Interviewer: The target is an HCP-like protein from Rhizophagus irregularis: MYTADLGHNKAQYNLALMYKDGEGVEKDYNKTFEFSKRSAEGKYYRGVLQLGICYYEGIGTSVNKQKGYELIQEAKILEKRRTK

The starting binder is an antibody Fv: VH: DVQLQESGPSLVKPSQTLSLTCSVTGDSVSSGNWSWIRKFPGNRLEYMGYVAKNGGAYYNPSLKSRISITRDTSKNQYYLDLNSVTTEDTATYYCANRGGSYWGQGTLVTVSA VL: DIVLTQSPATLSVTPGNSVSLSCRASQSIQQPVHWYQQKSHESPRLLIKFADILMSGIPSRFSGSGSGTDFTLSINSVETEDFGMYFCQQTQDDNYTFGGGTKLEIK

The two are predicted to dock like this:
Amino acid sequence: MYTADLGHNKAQYNLALMYKDGEGVEKDYNKTFEFSKRSAEGKYYRGVLQLGICYYEGIGTSVNKQKGYELIQEAKILEKRRTK
Amino acid sequence: DVQLQESGPSLVKPSQTLSLTCSVTGDSVSSGNWSWIRKFPGNRLEYMGYVAKNGGAYYNPSLKSRISITRDTSKNQYYLDLNSVTTEDTATYYCANRGGSYWGQGTLVTVSA
Amino acid sequence: DIVLTQSPATLSVTPGNSVSLSCRASQSIQQPVHWYQQKSHESPRLLIKFADILMSGIPSRFSGSGSGTDFTLSINSVETEDFGMYFCQQTQDDNYTFGGGTKLEIK
Repeated sequence: MYTADLGHNKAQYNLALMYKDGEGVEKDYNKTFEFSKRSAEGKYYRGVLQLGICYYEGIGTSVNKQKGYELIQEAKILEKRRTK
Repeated sequence: DVQLQESGPSLVKPSQTLSLTCSVTGDSVSSGNWSWIRKFPGNRLEYMGYVAKNGGAYYNPSLKSRISITRDTSKNQYYLDLNSVTTEDTATYYCANRGGSYWGQGTLVTVSA
Repeated sequence: DIVLTQSPATLSVTPGNSVSLSCRASQSIQQPVHWYQQKSHESPRLLIKFADILMSGIPSRFSGSGSGTDFTLSINSVETEDFGMYFCQQTQDDNYTFGGGTKLEIK
């Protein structure tokens, strides 16, 4: 159950990267943001990180540095919880 | 793969305008935020400014009266114009995305009489 | 302006040894401090973002830490390809600034 949910959130993160880099698909920063957001809603730490970067750098969204920073910090906390 | 390439003059006379072009391949200028940075003799880096995805620009306050960063999305290029140059503007000029992941190779511009 | 002071200005090291490079901000900031390497005749290369996030493709011997005013780039077991200039950058506000750099050279 948690593994299936985590696998879904990891897959959404991987899709975000594919659209960011144009890996096997045409580049689409709006989809980068969309799939980063979906992955982050599931609290996958890499998805939360990528969403934070999207806001900080304006990838598929308007620049919002404060929200970006908060998400980047949340991702670091989530990563530490995963390993502890 | 994203690539950035600076082009423009290597020698500019004092009081003239320094104009540089950054050509972008592998990404769209209209969907990113794009910067100019320069490195002075002595290895000091200065962030000059950027043009944002929405078309707005940010300029370093020390340059604000002299600098313009613009883009042409149909050519997939963006530009630096630096007015009223002096010998103090001699530097290697880089274009880069704002996130810092992709840089051009840099172009040396000398300001000399 | 947020001023970044890097120290030392030059750091001589024998390959295989470990080093730490300092970047001190003139005021307390969150963690939007980024580290670049620049070798002779090359463009800057992004190593670390947001104080401690290692960029893809950067060797794991590089790491970063810090918050507030004190930020550190660490290189564990320096290799010959690591010699060159290292710059920190802050993006806390829109007036982005770079540190003055640390030259890492062979002892």

Where do they meet?

Designer: On a largely helical target surface that includes Y29, Y56, E57, K65, Y69 and K76, plus the loop from G58 to V63. Numbering is sequential along each chain, and antibody residues carry VH or VL. All structures and binding effects here come from computation, not measurement.

Interviewer: What happens with VH G99R and VL Y96T?

Designer: The modelled interaction stays about level. The arginine lies against target E57 and I59, where glycine only grazed E57, while threonine gives up the tyrosine's faint contact with K65. Several VH hydrogen bonds to the target backbone vanish, perhaps offsetting the gains. Neither swap is kept.

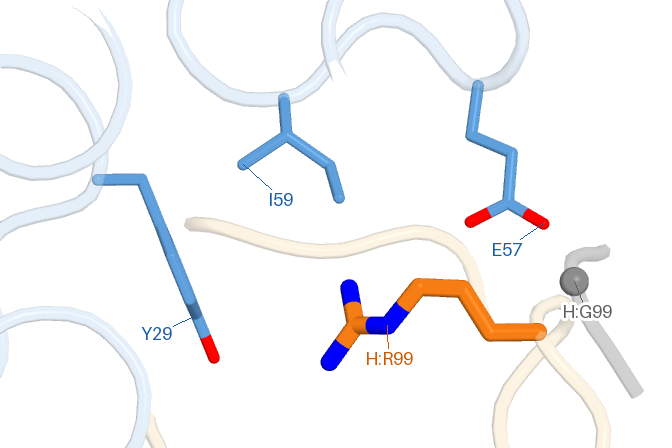
VH G99R near target Y29, E57 and I59, with the old side chain gray, the new one orange and target residues blue. Here and below, any dashes link polar atoms that lie close in one sampled model; the text follows the consensus of the predictions, so the two can differ.

Interviewer: How about VL K49R with VL T91L?

Designer: Little changes in the modelled interaction. Arginine keeps the positive charge but loses the lysine's salt bridge to target E57, and leucine loses a backbone hydrogen bond with Y56. New contacts with Y69 may compensate. The starting sequence remains the working design.

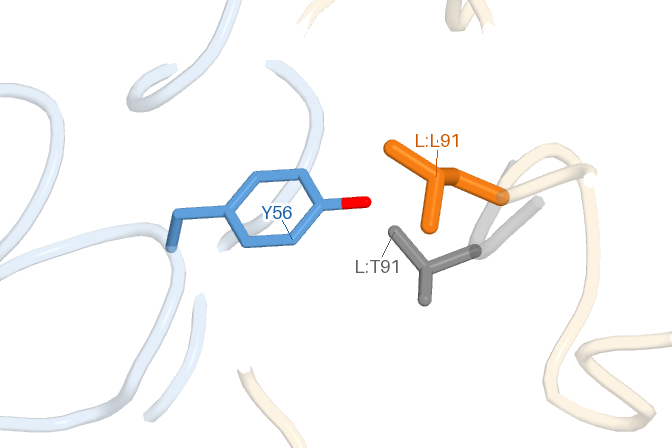
VL T91L beside target Y56.

Interviewer: And VH G32I on its own?

Designer: The modelled interaction gets stronger. Glycine makes no lasting contact, whereas isoleucine rests against target Y29, and covering that aromatic ring with a hydrophobic side chain plausibly explains the gain. The swap enters the working design.

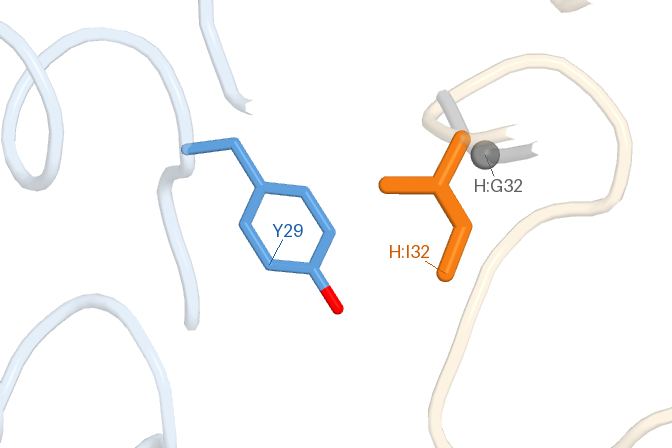
VH G32I beside target Y29.

Interviewer: What does VH D27K do?

Designer: It makes the modelled interaction much weaker, with no reliable placement for the antibody. In this CDR-H1 position, aspartate forms a salt bridge with target K27 and both touches and hydrogen-bonds to Y29. Lysine probably turns that attraction into repulsion, so aspartate stays.

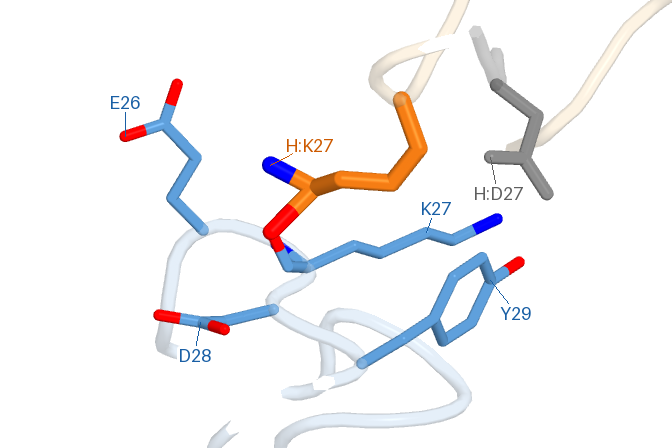
VH D27K with target E26, K27, D28 and Y29.

Interviewer: What about VL F50M, in CDR-L2?

Designer: The modelled interaction weakens sharply. Methionine still meets target Y56 and I72, but the backbone hydrogen bond to K76 goes, as does the contact between VL I53 and K76. A flat, rigid ring may brace this area better than a flexible chain. Phenylalanine is retained.

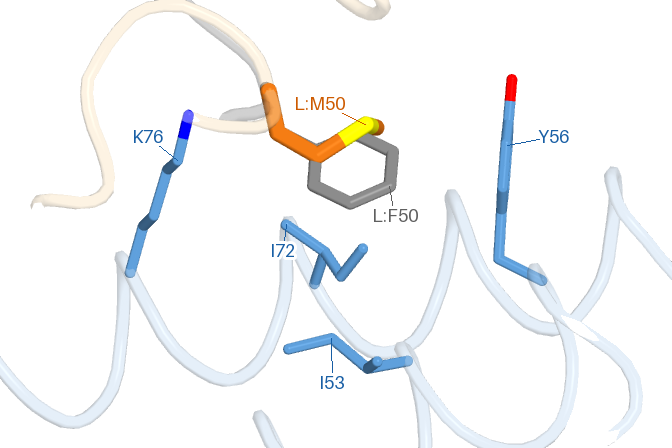
VL F50M among target I53, Y56, I72 and K76.

Interviewer: Suppose VL I53E and VL D93W go in together.

Designer: The result is a far weaker modelled interaction and an uncertain pose. Isoleucine lies against target L49 and K76, and the aspartate position has a backbone hydrogen bond with K65. A charge beside leucine could be costly, as could a bulky tryptophan, but this round cannot separate them. Both are dropped.

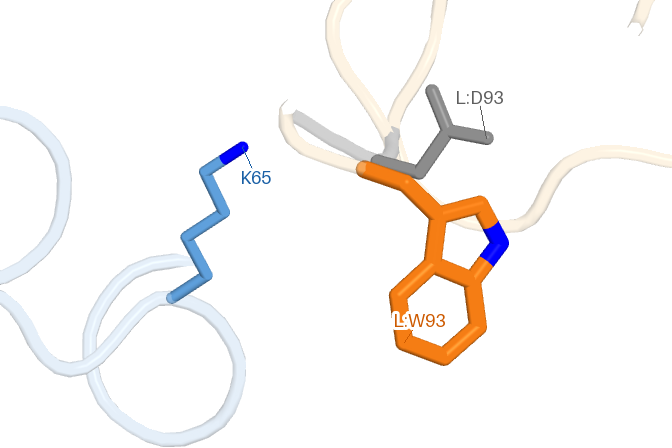
VL D93W near target K65, with the variant overlaid on the earlier design's pose.

Interviewer: How do VH Y102F and VL D94L fare?

Designer: The modelled interaction is much weaker, and no dependable complex emerges. The tyrosine only brushes target D21, while the aspartate forms a salt bridge with K65 that leucine cannot make. That makes VL D94L the likelier cause, though it isn't isolated. Neither goes forward.

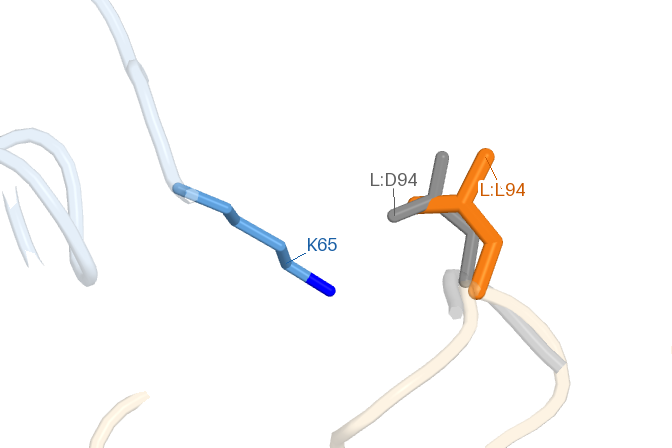
VL D94L beside target K65.

Interviewer: What comes of VH G26D plus VH N33R?

Designer: A weaker modelled interaction. Aspartate preserves the glycine's backbone hydrogen bond with target K27. Asparagine skims E57 and V63, and arginine skims only V63. These small differences don't explain the decline, and the working design is unchanged.

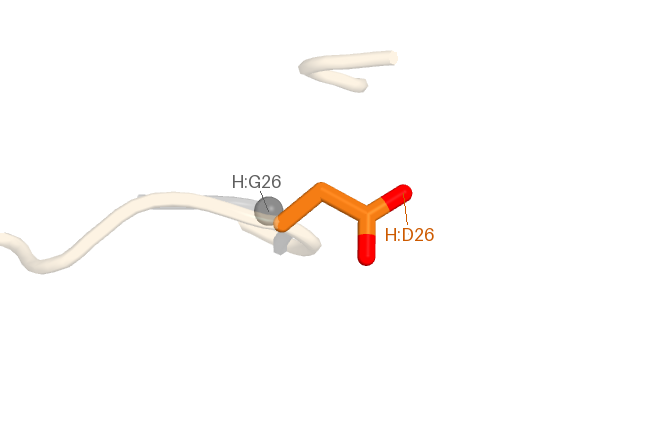
VH G26D, with no target residue close enough to be drawn.

Interviewer: Take VL P32A with VL Q92L.

Designer: Together they strengthen the modelled interaction. Alanine, like proline, only grazes target Y56. Position 92 goes from faint contacts to a backbone hydrogen bond with K65, while VL Q31 gains one with Y69 and VH R98 settles against V63. Since the new bonds involve backbone, the loops may simply sit better. Both swaps are kept, with no way to divide the credit.

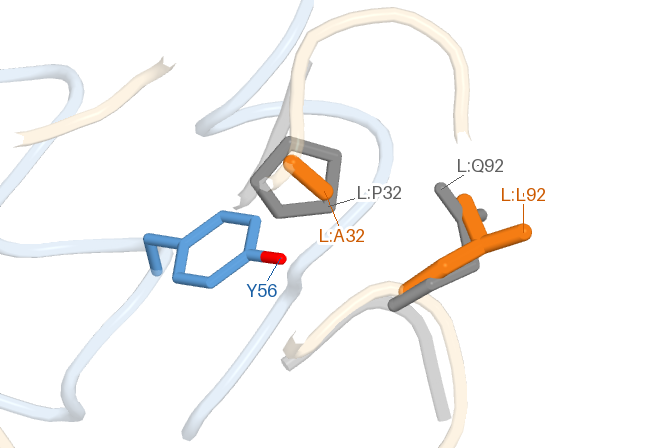
VL Q92L and VL P32A near target Y56.

Interviewer: Next, VH K53I and VL Q31D?

Designer: The modelled interaction loses strength. Lysine hydrogen-bonds to the target backbone at G58 and T61, which isoleucine's side chain cannot do. Aspartate keeps the glutamine's bond to Q73 and makes a salt bridge with K76, but loses the backbone bond with Y69. The new charge pair apparently doesn't cover the losses, and both swaps are discarded.

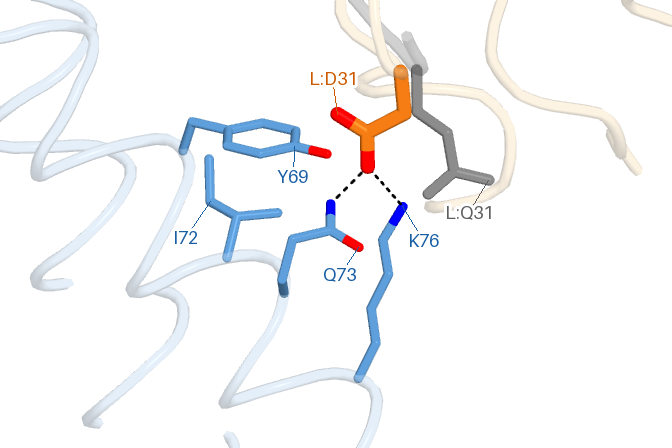
VL Q31D with target Y69, I72, Q73 and K76.

Interviewer: What about VL Q30K alone?

Designer: The modelled interaction becomes stronger, so lysine joins the working design. Both side chains lie against target Y69, and the contacts show no clear reason for the gain. Lysine's long carbon chain and positive tip can suit an aromatic ring, but that is conjecture here.

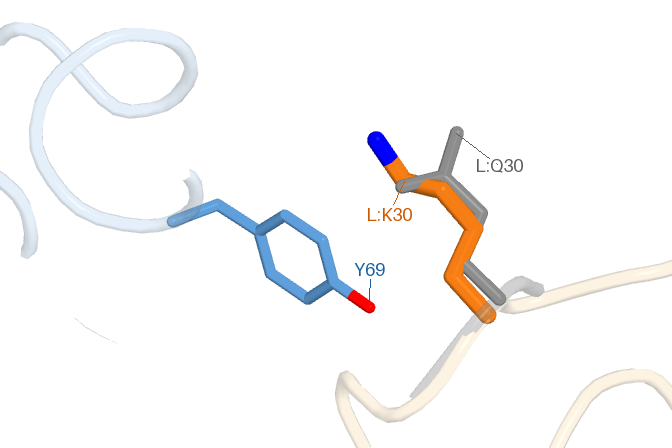
VL Q30K beside target Y69.

Interviewer: And pairing VL F50G with VL D94L?

Designer: That leaves the modelled interaction far weaker, without a trustworthy pose. Glycine removes the ring that meets target Y56 and I72, and leucine removes the charge that pairs with K65. Either loss might be enough, and neither swap is adopted.

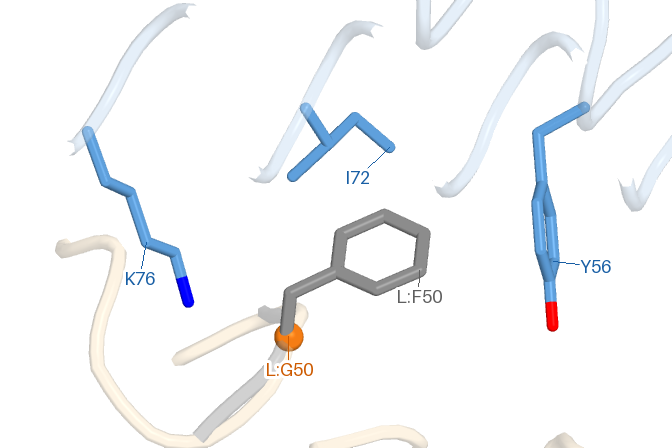
VL F50G near target Y56, I72 and K76, with the variant overlaid on the earlier design's pose.

Interviewer: How does VL F50L with VL D94I compare with the working design?

Designer: Its modelled interaction is also much weaker, and its placement uncertain. Leucine offers target Y56 and I72 hydrophobic bulk without a ring, while isoleucine cannot form the K65 salt bridge. Greasy side chains don't seem to substitute for this pair, so the originals stay.

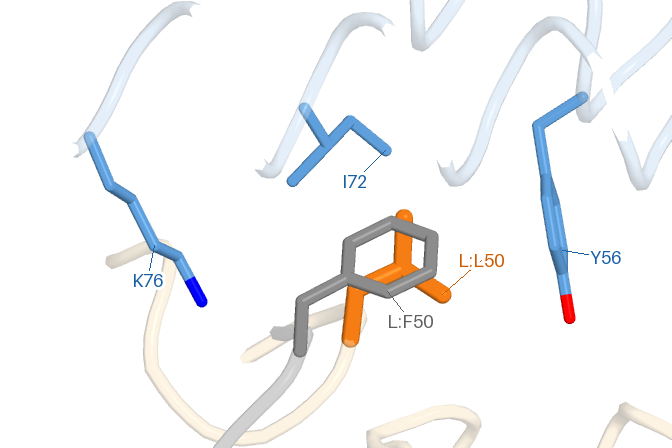
VL F50L with target Y56, I72 and K76.

Interviewer: What follows from VH N33Y and VH R98M?

Designer: A stronger modelled interaction. Tyrosine makes solid contact with target V63, which asparagine hardly reached. Arginine touched V63 too, but held its positive charge near K65, whereas neutral methionine lies against E57. VL Y96 now contacts and hydrogen-bonds to K65, though VL L92 loses its bond there. Better packing and less repulsion may both contribute, and the pair is carried forward.

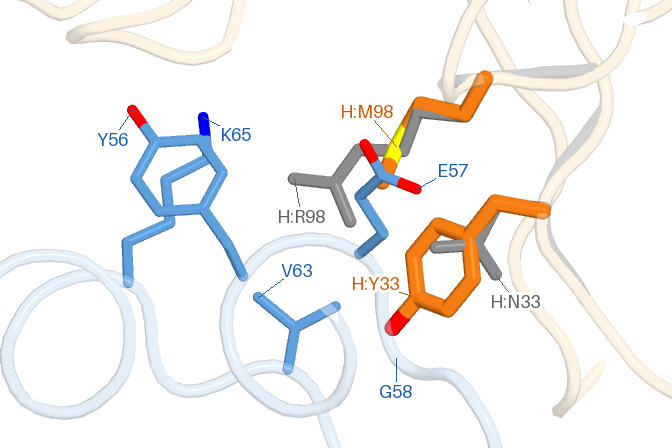
VH R98M and VH N33Y with target Y56, E57, G58, V63 and K65.

Interviewer: Then VH G99H with VL T91V?

Designer: The modelled interaction holds roughly steady. Histidine adds contact with target Y56 and E57, where glycine offered little. Valine keeps a backbone hydrogen bond with Y56 but loses the threonine's other bonds to Y56 and K65, and VL Y96 no longer rests on K65. Gains and losses may cancel, and the working design stands.

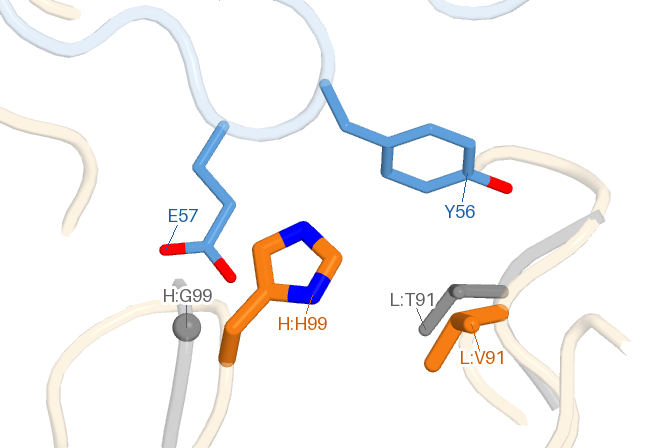
VL T91V and VH G99H near target Y56 and E57.

Interviewer: What if VL T91V comes with VL F50Q?

Designer: The modelled interaction gets much weaker, and the pose is unresolved. Valine lacks threonine's hydroxyl, but it was tolerated in the previous round. Suspicion therefore falls on polar glutamine replacing the ring against target Y56 and I72. Both are left out.

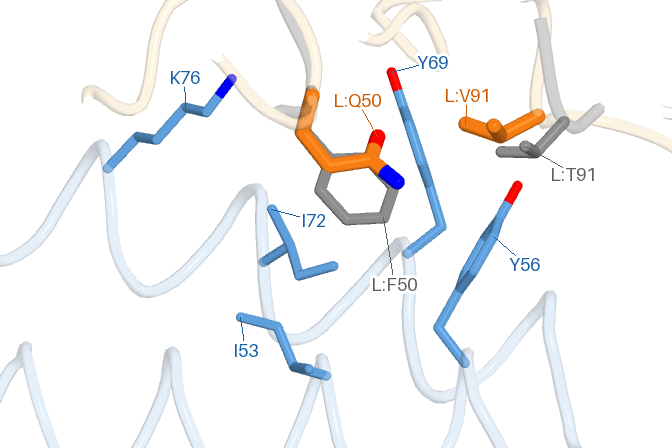
VL F50Q and VL T91V among target I53, Y56, Y69, I72 and K76, with the variant overlaid on the earlier design's pose.

Interviewer: And VH I32V with VL I53K?

Designer: They greatly weaken the modelled interaction, leaving no credible placement. Valine has less reach toward target Y29, and lysine puts a charge where isoleucine meets L49 and K76. Both charges tried at VL 53 accompany large losses, suggesting a need for hydrophobic contact, though each comes with another swap. Neither is kept.

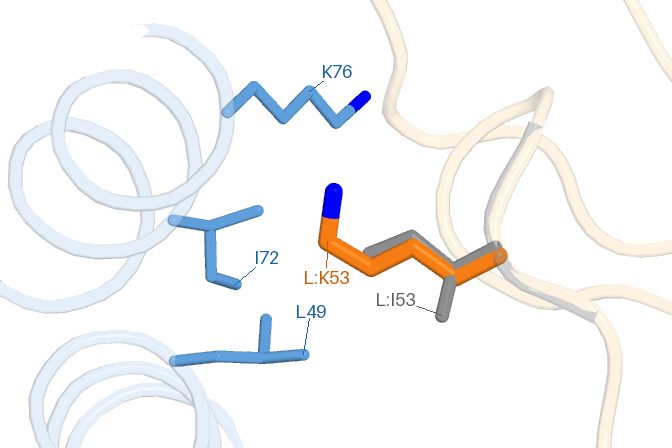
VL I53K near target L49, I72 and K76, with the variant overlaid on the earlier design's pose.

Interviewer: Which design comes out best overall?

Designer: The one carrying VH G32I, N33Y and R98M, with VL Q30K, P32A and Q92L. Its modelled interaction is far stronger than at the start, and its interface is confidently predicted. Its sequence is: VH: DVQLQESGPSLVKPSQTLSLTCSVTGDSVSSIYWSWIRKFPGNRLEYMGYVAKNGGAYYNPSLKSRISITRDTSKNQYYLDLNSVTTEDTATYYCANMGGSYWGQGTLVTVSA VL: DIVLTQSPATLSVTPGNSVSLSCRASQSIKQAVHWYQQKSHESPRLLIKFADILMSGIPSRFSGSGSGTDFTLSINSVETEDFGMYFCQQTLDDNYTFGGGTKLEIK

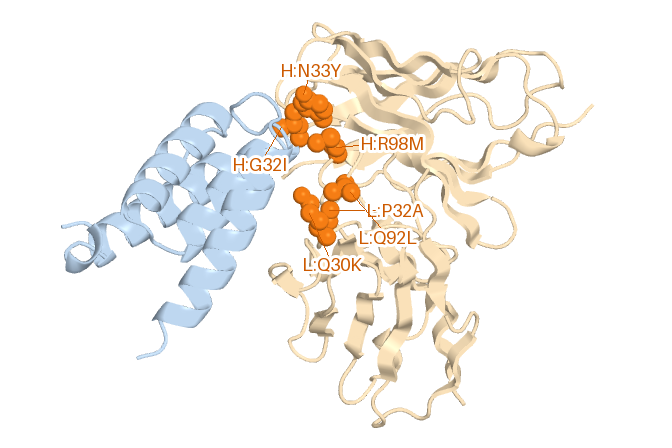
The whole final complex, with the target pale blue, the binder pale orange and side chains that differ from the start as orange spheres.

Interviewer: So what does this target want from a binder?

Designer: The predictions favor covering its exposed aromatic and hydrophobic residues. That means phenylalanine at VL 50 against target Y56 and I72, isoleucine at VL 53 against L49, isoleucine at VH 32 against Y29, and lysine at VL 30 along Y69. VH Y33 against V63 and VH M98 against E57 are favored as a pair, as are VL A32 and L92.

Around these, the predicted interface matches charges: aspartates at VH 27, VL 94 and VL 52 face target K27, K65 and K76, and VL K49 faces E57. VH K53 supplies hydrogen bonds to the target's loop backbone, and VL Q31 to Q73 and K76.

The clearest things to avoid are reversing the charge at VH 27 and giving up the ring at VL 50. On evidence from paired swaps only, the predictions also disfavor a charge at VL 53 and a hydrophobic residue at VL 94.